Nanobody design against a bacterial YdhG-like domain-containing protein

The target is a YdhG-like domain-containing protein from bacteria, possibly a single domain of it: MSAEVAAYIAALLPAFRDAALTLRAEIAALLPDHIECMSYAMPGFRAPGKAGKMVVGYAAFKHHLGLYPHSGSIIPQINCAPFKTSRSGVLFTPDSPLPPALIEQIIRARQRELAKPAAK

The starting nanobody, numbered sequentially rather than by an antibody scheme: EVQLLESGGGEVQPGGSLRLSCAASGFTLSSYGTSWYRQAPGKQREWVSYIDTDGLTFYAESVKGRFTISRDNAKNTLYLQMSSLRAEDTAVYYCAKGFEGVDVAIFPGDVGVWGQGTLVTVKP

Folding the sequences together gives this model.
Amino acid sequence: MSAEVAAYIAALLPAFRDAALTLRAEIAALLPDHIECMSYAMPGFRAPGKAGKMVVGYAAFKHHLGLYPHSGSIIPQINCAPFKTSRSGVLFTPDSPLPPALIEQIIRARQRELAKPAAK
Amino acid sequence: EVQLLESGGGEVQPGGSLRLSCAASGFTLSSYGTSWYRQAPGKQREWVSYIDTDGLTFYAESVKGRFTISRDNAKNTLYLQMSSLRAEDTAVYYCAKGFEGVDVAIFPGDVGVWGQGTLVTVKP
């Protein structure tokens, strides 16, 4: 865990801290070779290499947490019910965590998106 | 019609201060997460700061400690107080609002409305 991510999580309320640590552990297991970092003032993981792009991030807010694949094209293509969504994220609470299968589906969809060649 | 109108940009010396304003019309500002972005010449638009519906504030590392986002609900106006300005802060600054029903408009994909921008130039 990077020092910046550790500081971010330590500053959360206890219930949100535990949820963030659980989510982080699930993501880290899916992305063992990825680089942990901060982006948009939230923790996340980017692809290996100096120019590796963000694959996923997460954050806690006053009343919920969110998982963000750093793309507005991923969440609209996935059935995230019953969780509230935006174009760039899916929201959850400590009492209603995201299913591991949904977390993996979102992460793998972002990885497939990143593997496509950029349009010229 | 939903609109965001930025103002307060201008030329400033290094170490100087400016306050940007973003007047919102056609919606209630405090009902949405709102952000400031900036775009320097030849660069991609980058996130600067975010304030959520509950008033929690977030900052890009490059501006943390120097910039302050705030909101005046009575005036329906978003602000960015900039201090200790540097040459790398030279950019067009945009305010941004999420789509209807979006609590968090921190990512460009979640932005529903952009302002037209206000130019900040920090002289060398």

All structures and binding outcomes here are computed predictions, and none has been checked by experiment.

The first mutant carries S31D in CDR1, where the binder's Ser31 has no lasting contact with the target. Following S31D, the complex is predicted to be about equally stable. Asp31 finds no steady partner either, which probably explains why the added charge matters so little. The starting design remains the incumbent, meaning the best design so far.

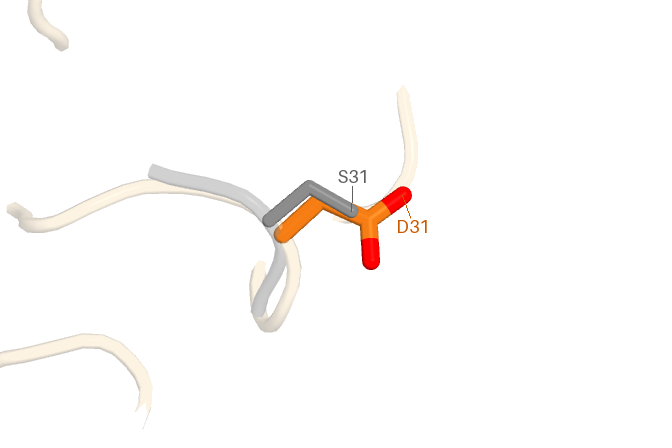
Close-up of S31D, with the old side chain gray and the new one orange; target residues are blue in close-ups, but none is near enough to appear here. The close-ups each come from a single predicted structure, whose polar contacts are dashed; only those that persist from model to model count as bonds in the text.

The next mutant combines F99D, D103L, F107D and D110A in CDR3. The binder's Phe99 grazes target Arg87, Asp103 rests against target His64, and Phe107 sits among target Tyr40, Met42, Tyr68, His70 and Ser88. Its Asp110 hydrogen-bonds to target Ser86 and Ser88 and to the backbone of Arg87 and Ser88. In predicted binding against this mutant, the advantage goes to the incumbent by a wide margin. The mutant cannot be placed reliably on the target. Losing both aromatic packing and a hydrogen-bond network is a plausible cause, though no single change can be blamed.

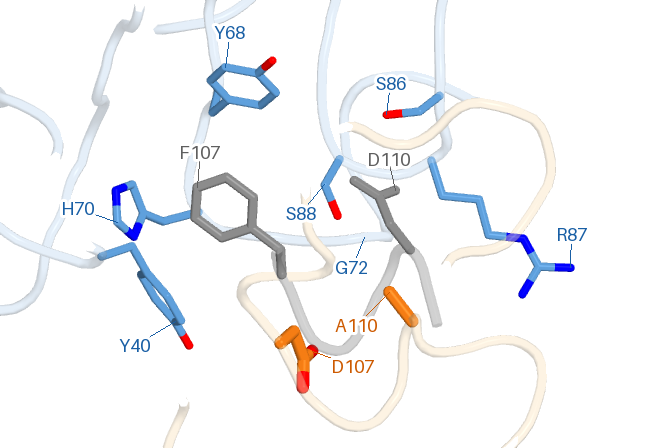
F107D and D110A, overlaid on the earlier design's pose, with target Tyr40, Tyr68, His70, Ser86, Arg87 and Ser88.

S31D returns alongside Y50W and F58A in CDR2 and G109S in CDR3. In the binder, Ser31 has no steady partner, Tyr50 brushes target Phe61, Phe58 lies against target Ala41 and Phe61, and Gly109 just reaches target Arg87 and Ser88. The predicted verdict on binding is an improvement, and all four changes enter the incumbent. Trp50 now presses against target Phe61, as does the binder's Ile106, while Ala58 keeps only a faint contact with target Ala41. Ser109 gains a hydrogen bond to target Ser88. The new hydroxyl and the rearranged hydrophobic packing may both help, but their contributions cannot be separated.

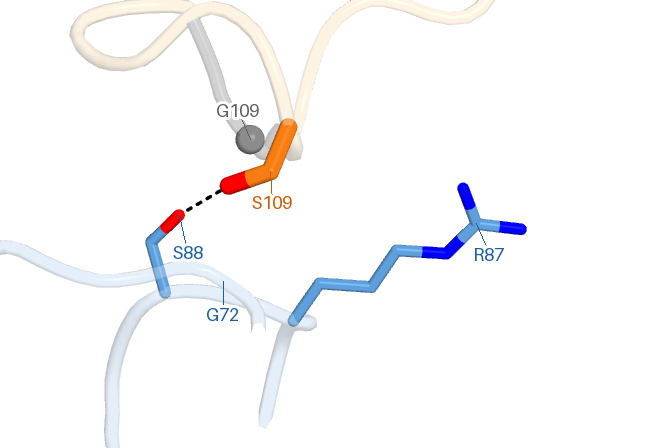
G109S beside target Gly72, Arg87 and Ser88.

S109L and D110L put leucines at adjacent CDR3 positions. The binder's Ser109 hydrogen-bonds to target Ser88, and its Asp110 to target Ser86 and the backbone of Arg87 and Ser88. Versus the incumbent, this mutant is predicted to bind far worse, and it is set aside. No dependable bound arrangement emerges. Leucine side chains cannot form hydrogen bonds, so the polar groups of this target loop are probably left without partners.

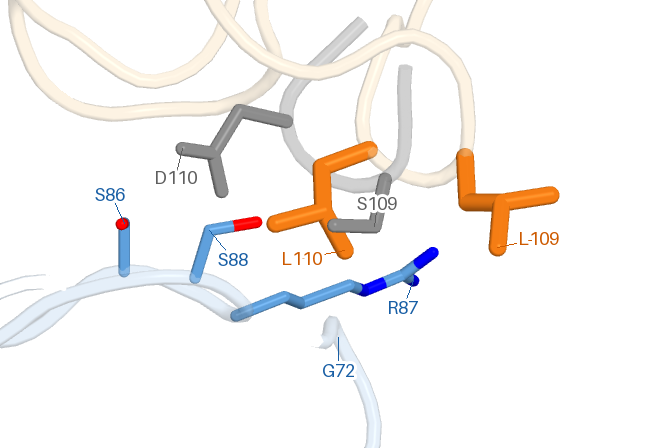
S109L and D110L, overlaid on the earlier design's pose, with target Gly72, Ser86, Arg87 and Ser88.

F107V changes only the binder ring that nestles among target Tyr40, Met42, Tyr68, His70 and Ser88. Following F107V, the modelled complex is far less stable, so Phe107 stays. The mutant's position on the target is uncertain. Valine is hydrophobic but short, which suggests that this largely aromatic patch needs the reach or flat face of a ring as well.

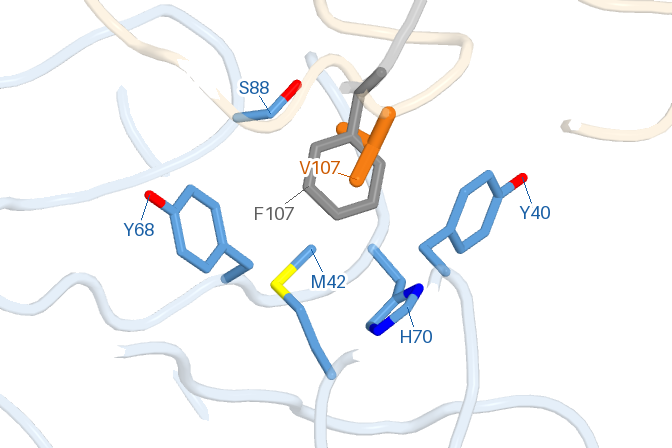
F107V among target Tyr40, Met42, Tyr68, His70 and Ser88.

D54G removes a CDR2 side chain that leans on target Lys62. D54G against the incumbent is roughly a tie in predicted binding, and Asp54 is kept. Gly54 hardly meets the lysine, while the binder's Asp52 gains a hydrogen bond to that residue's backbone. The gain may offset the loss, or the original contact may simply be worth little.

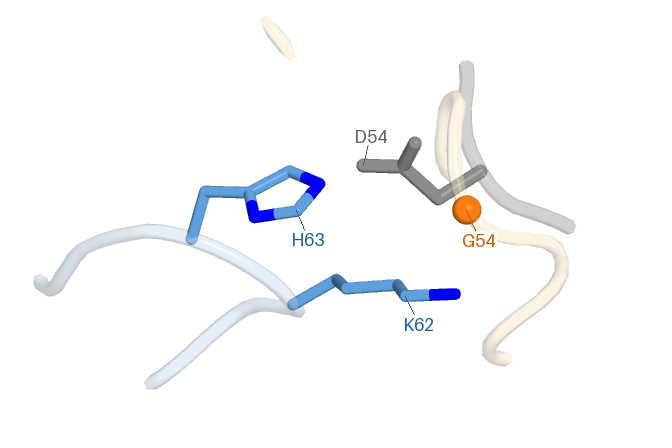
D54G near target Lys62 and His63.

F107I places isoleucine where the binder's phenylalanine meets target Tyr40, Met42, Tyr68, His70 and Ser88. The computed verdict is that binding worsens, and the incumbent stands. Ile107 still contacts target Met42, Tyr68 and Ser88 but loses Tyr40 and His70. One carbon larger than valine, it seems to fill part of the site without spanning it as the ring does.

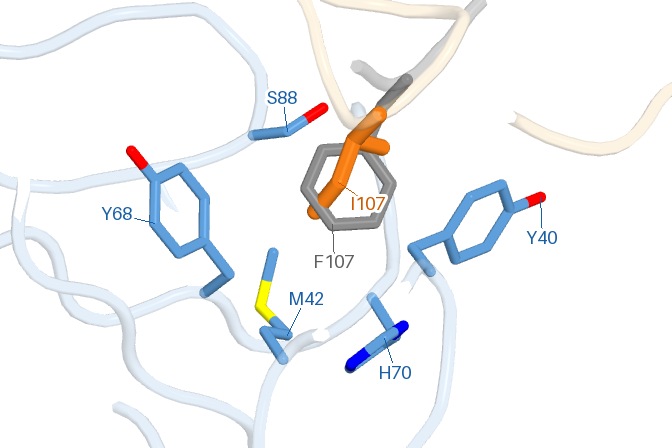
F107I with target Tyr40, Met42, Tyr68, His70 and Ser88.

D110H replaces the binder carboxylate that hydrogen-bonds to target Ser86 and the backbone of Arg87 and Ser88. Versus the incumbent, D110H is expected to bind far worse, and it is dropped. The mutant has no trustworthy placement. A compact carboxylate can accept hydrogen bonds from hydroxyls and backbone amides at once, and a bulkier, mostly neutral imidazole probably cannot reproduce that arrangement.

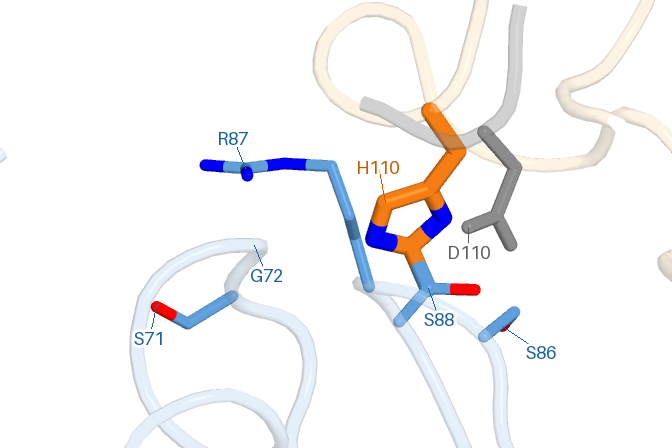
D110H with target Ser71, Gly72, Ser86, Arg87 and Ser88.

W50M in CDR2 and V104A in CDR3 alter two binder residues that both lie against target Phe61. Following these changes, the complex is predicted to be far more stable, and the mutant becomes the incumbent. Met50 only skims the target ring, while Ala104 remains in contact with it. The contacts alone do not explain the gain. Smaller side chains might relieve crowding around target Phe61, but neither change is tested by itself.

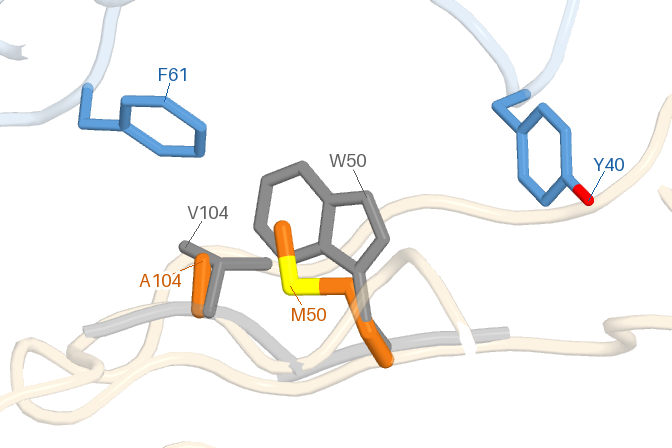
W50M and V104A with target Tyr40 and Phe61.

S109N and D110Y exchange the binder's Ser109, bonded to target Ser88, and its Asp110, bonded along target Ser86 to Ser88, for other polar residues. Between this mutant and the incumbent, predicted binding heavily favors the incumbent. No reliable complex is available to show new contacts. Both replacements can form hydrogen bonds, so polarity alone appears insufficient, and size, geometry or charge probably matters too.

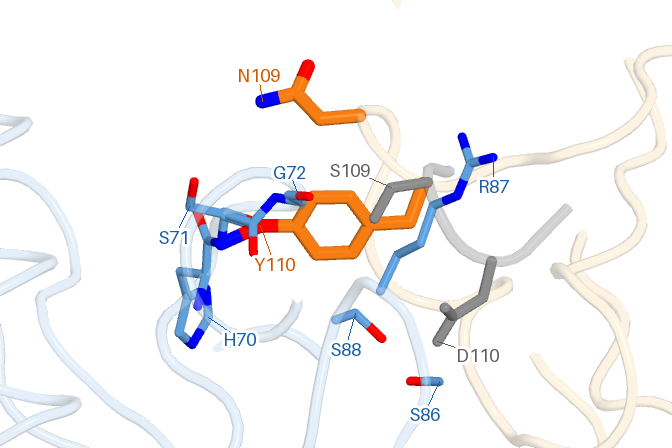
S109N and D110Y with target His70, Ser71, Gly72, Ser86, Arg87 and Ser88.

L56V in CDR2 comes paired with S109E. The binder's Leu56 rests on target Phe61, and its Ser109 hydrogen-bonds to target Ser88. The predicted verdict is much weaker binding, and neither change is kept. Val56 contacts target Lys62 instead of Phe61, and Glu109 lies against target Gly72 without the serine's hydrogen bond. Either lost interaction could contribute, as could a poor fit of the longer, charged glutamate.

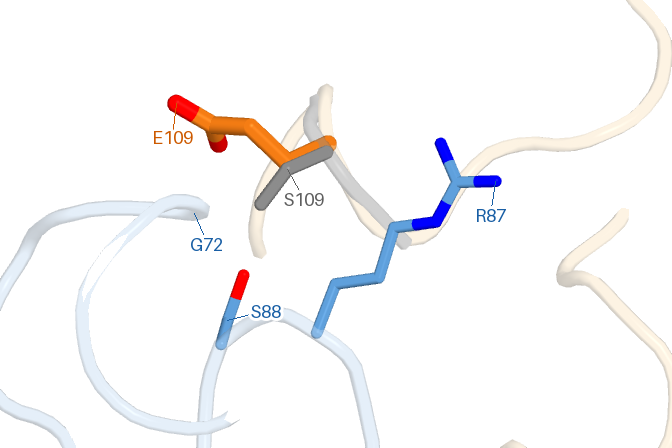
S109E beside target Gly72, Arg87 and Ser88.

P108E changes a CDR3 proline that lightly touches target Tyr40. Versus the incumbent, P108E is predicted to bind better, and it is carried forward. Glu108 has no consistent contact with the target, so direct interactions do not account for the result. Removing proline's backbone constraint may let the neighboring binder residues settle more comfortably.

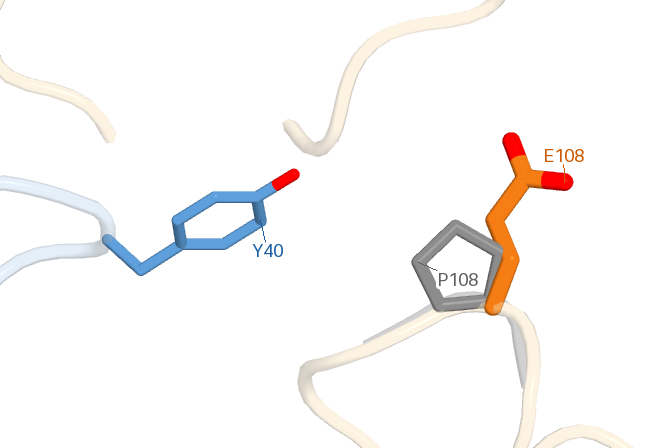
P108E near target Tyr40.

L56V is tried again, this time with D110S. The binder's Leu56 contacts target Phe61, and its Asp110 hydrogen-bonds to target Ser86, Ser88 and the backbone of that loop. Following the pair, the computed complex is far less stable, leaving the incumbent in place. The mutant's binding position is unresolved. Serine probably lacks the reach and charge to stand in for aspartate, although L56V may share the blame.

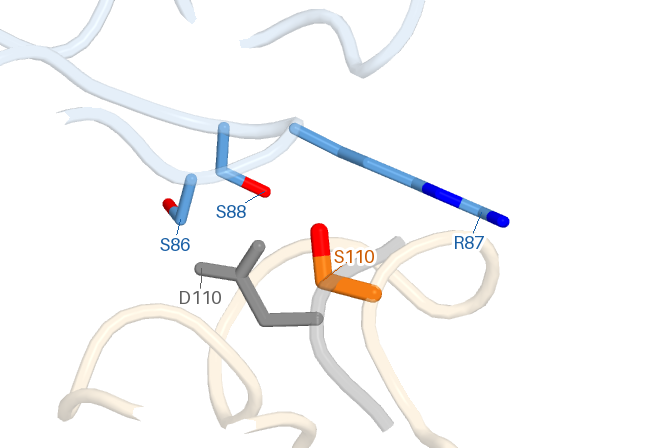
D110S, overlaid on the earlier design's pose, with target Ser86, Arg87 and Ser88.

Another mutant joins Y59E in CDR2 with F99M, F107L and D110E. In the binder, Tyr59 grazes target Ala41, Phe99 lies against target Arg87, Phe107 fills the patch around target Tyr40 and Tyr68, and Asp110 holds the target's Ser86 to Ser88 loop. In modelled binding, the incumbent has a large advantage and is retained. The mutant yields no convincing docked structure. Leucine preserves hydrophobicity and glutamate preserves charge, so the result is consistent with a need for exact shape at binder positions 107 and 110, but four simultaneous changes cannot establish that.

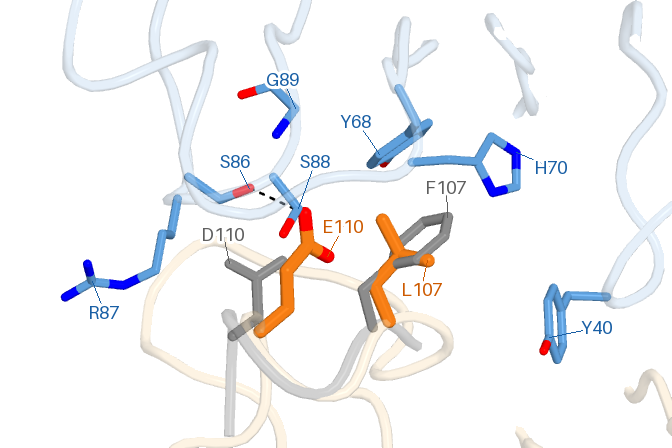
F107L and D110E with target Tyr40, Tyr68, His70, Ser86, Arg87 and Ser88.

M50Y restores the starting tyrosine and is combined with S109E. The binder's Met50 skims target Phe61, and its Ser109 hydrogen-bonds to target Ser88. The verdict on predicted binding is a steep decline, and the incumbent is unchanged. Tyr50 only brushes target Tyr40 and Phe61, while Glu109 meets target Gly72 and Arg87 and makes no bond to Ser88. The binder's Asp103 gains a hydrogen bond to target His64, but its Leu56 leaves target Phe61, its Gly101 backbone loses a bond to target Lys84, and its Asp110 loses one to target Ser88. These scattered losses suggest a shifted interface. Both mutants containing S109E fare badly, which casts suspicion on glutamate without isolating it.

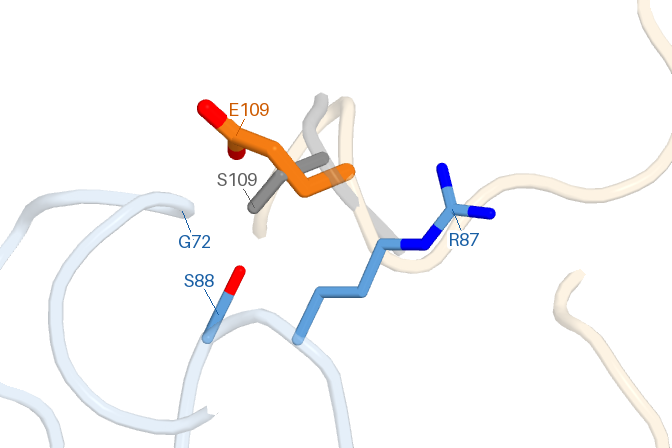
S109E with target Gly72, Arg87 and Ser88.

The best design overall carries S31D, Y50M, F58A, V104A, P108E and G109S. It is predicted to bind far better than the starting nanobody, and its interface is modelled with confidence. Its sequence is: EVQLLESGGGEVQPGGSLRLSCAASGFTLSDYGTSWYRQAPGKQREWVSMIDTDGLTAYAESVKGRFTISRDNAKNTLYLQMSSLRAEDTAVYYCAKGFEGVDAAIFESDVGVWGQGTLVTVKP

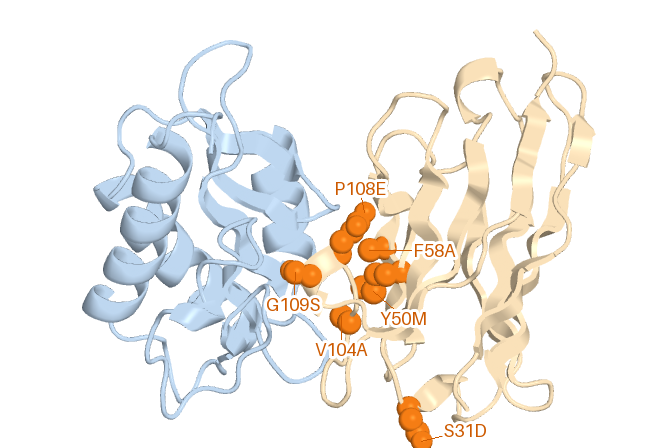
The whole final complex, with the target pale blue, the binder pale orange and the side chains that differ from the start as orange spheres.

Against this target, the predictions favor a binder anchored by two CDR3 residues. Position 107 is best served by phenylalanine, whose ring spans target Tyr40, Met42, Tyr68, His70 and Ser88. Position 110 is best served by aspartate, which hydrogen-bonds to the hydroxyls and backbone of the target's Ser86 to Ser88 loop. A small serine at binder position 109 adds a bond to the same loop, and glutamate is preferred to proline at 108.

Around these anchors, the favored design has hydrophobic contacts from its Leu56, Ala104 and Ile106 to target Phe61, from Ile106 and framework Trp47 to the region around target Tyr40, and from Phe99 to target Arg87. In the binder, Met50 with Ala104 is favored as a pair over the bulkier Trp50 with Val104, while the single changes at 31 and 54 make little difference. The predictions argue against aliphatic replacements for the ring at 107, against every tested substitute for aspartate at 110 and, less certainly because they never appear alone, against side chains larger than serine at 109.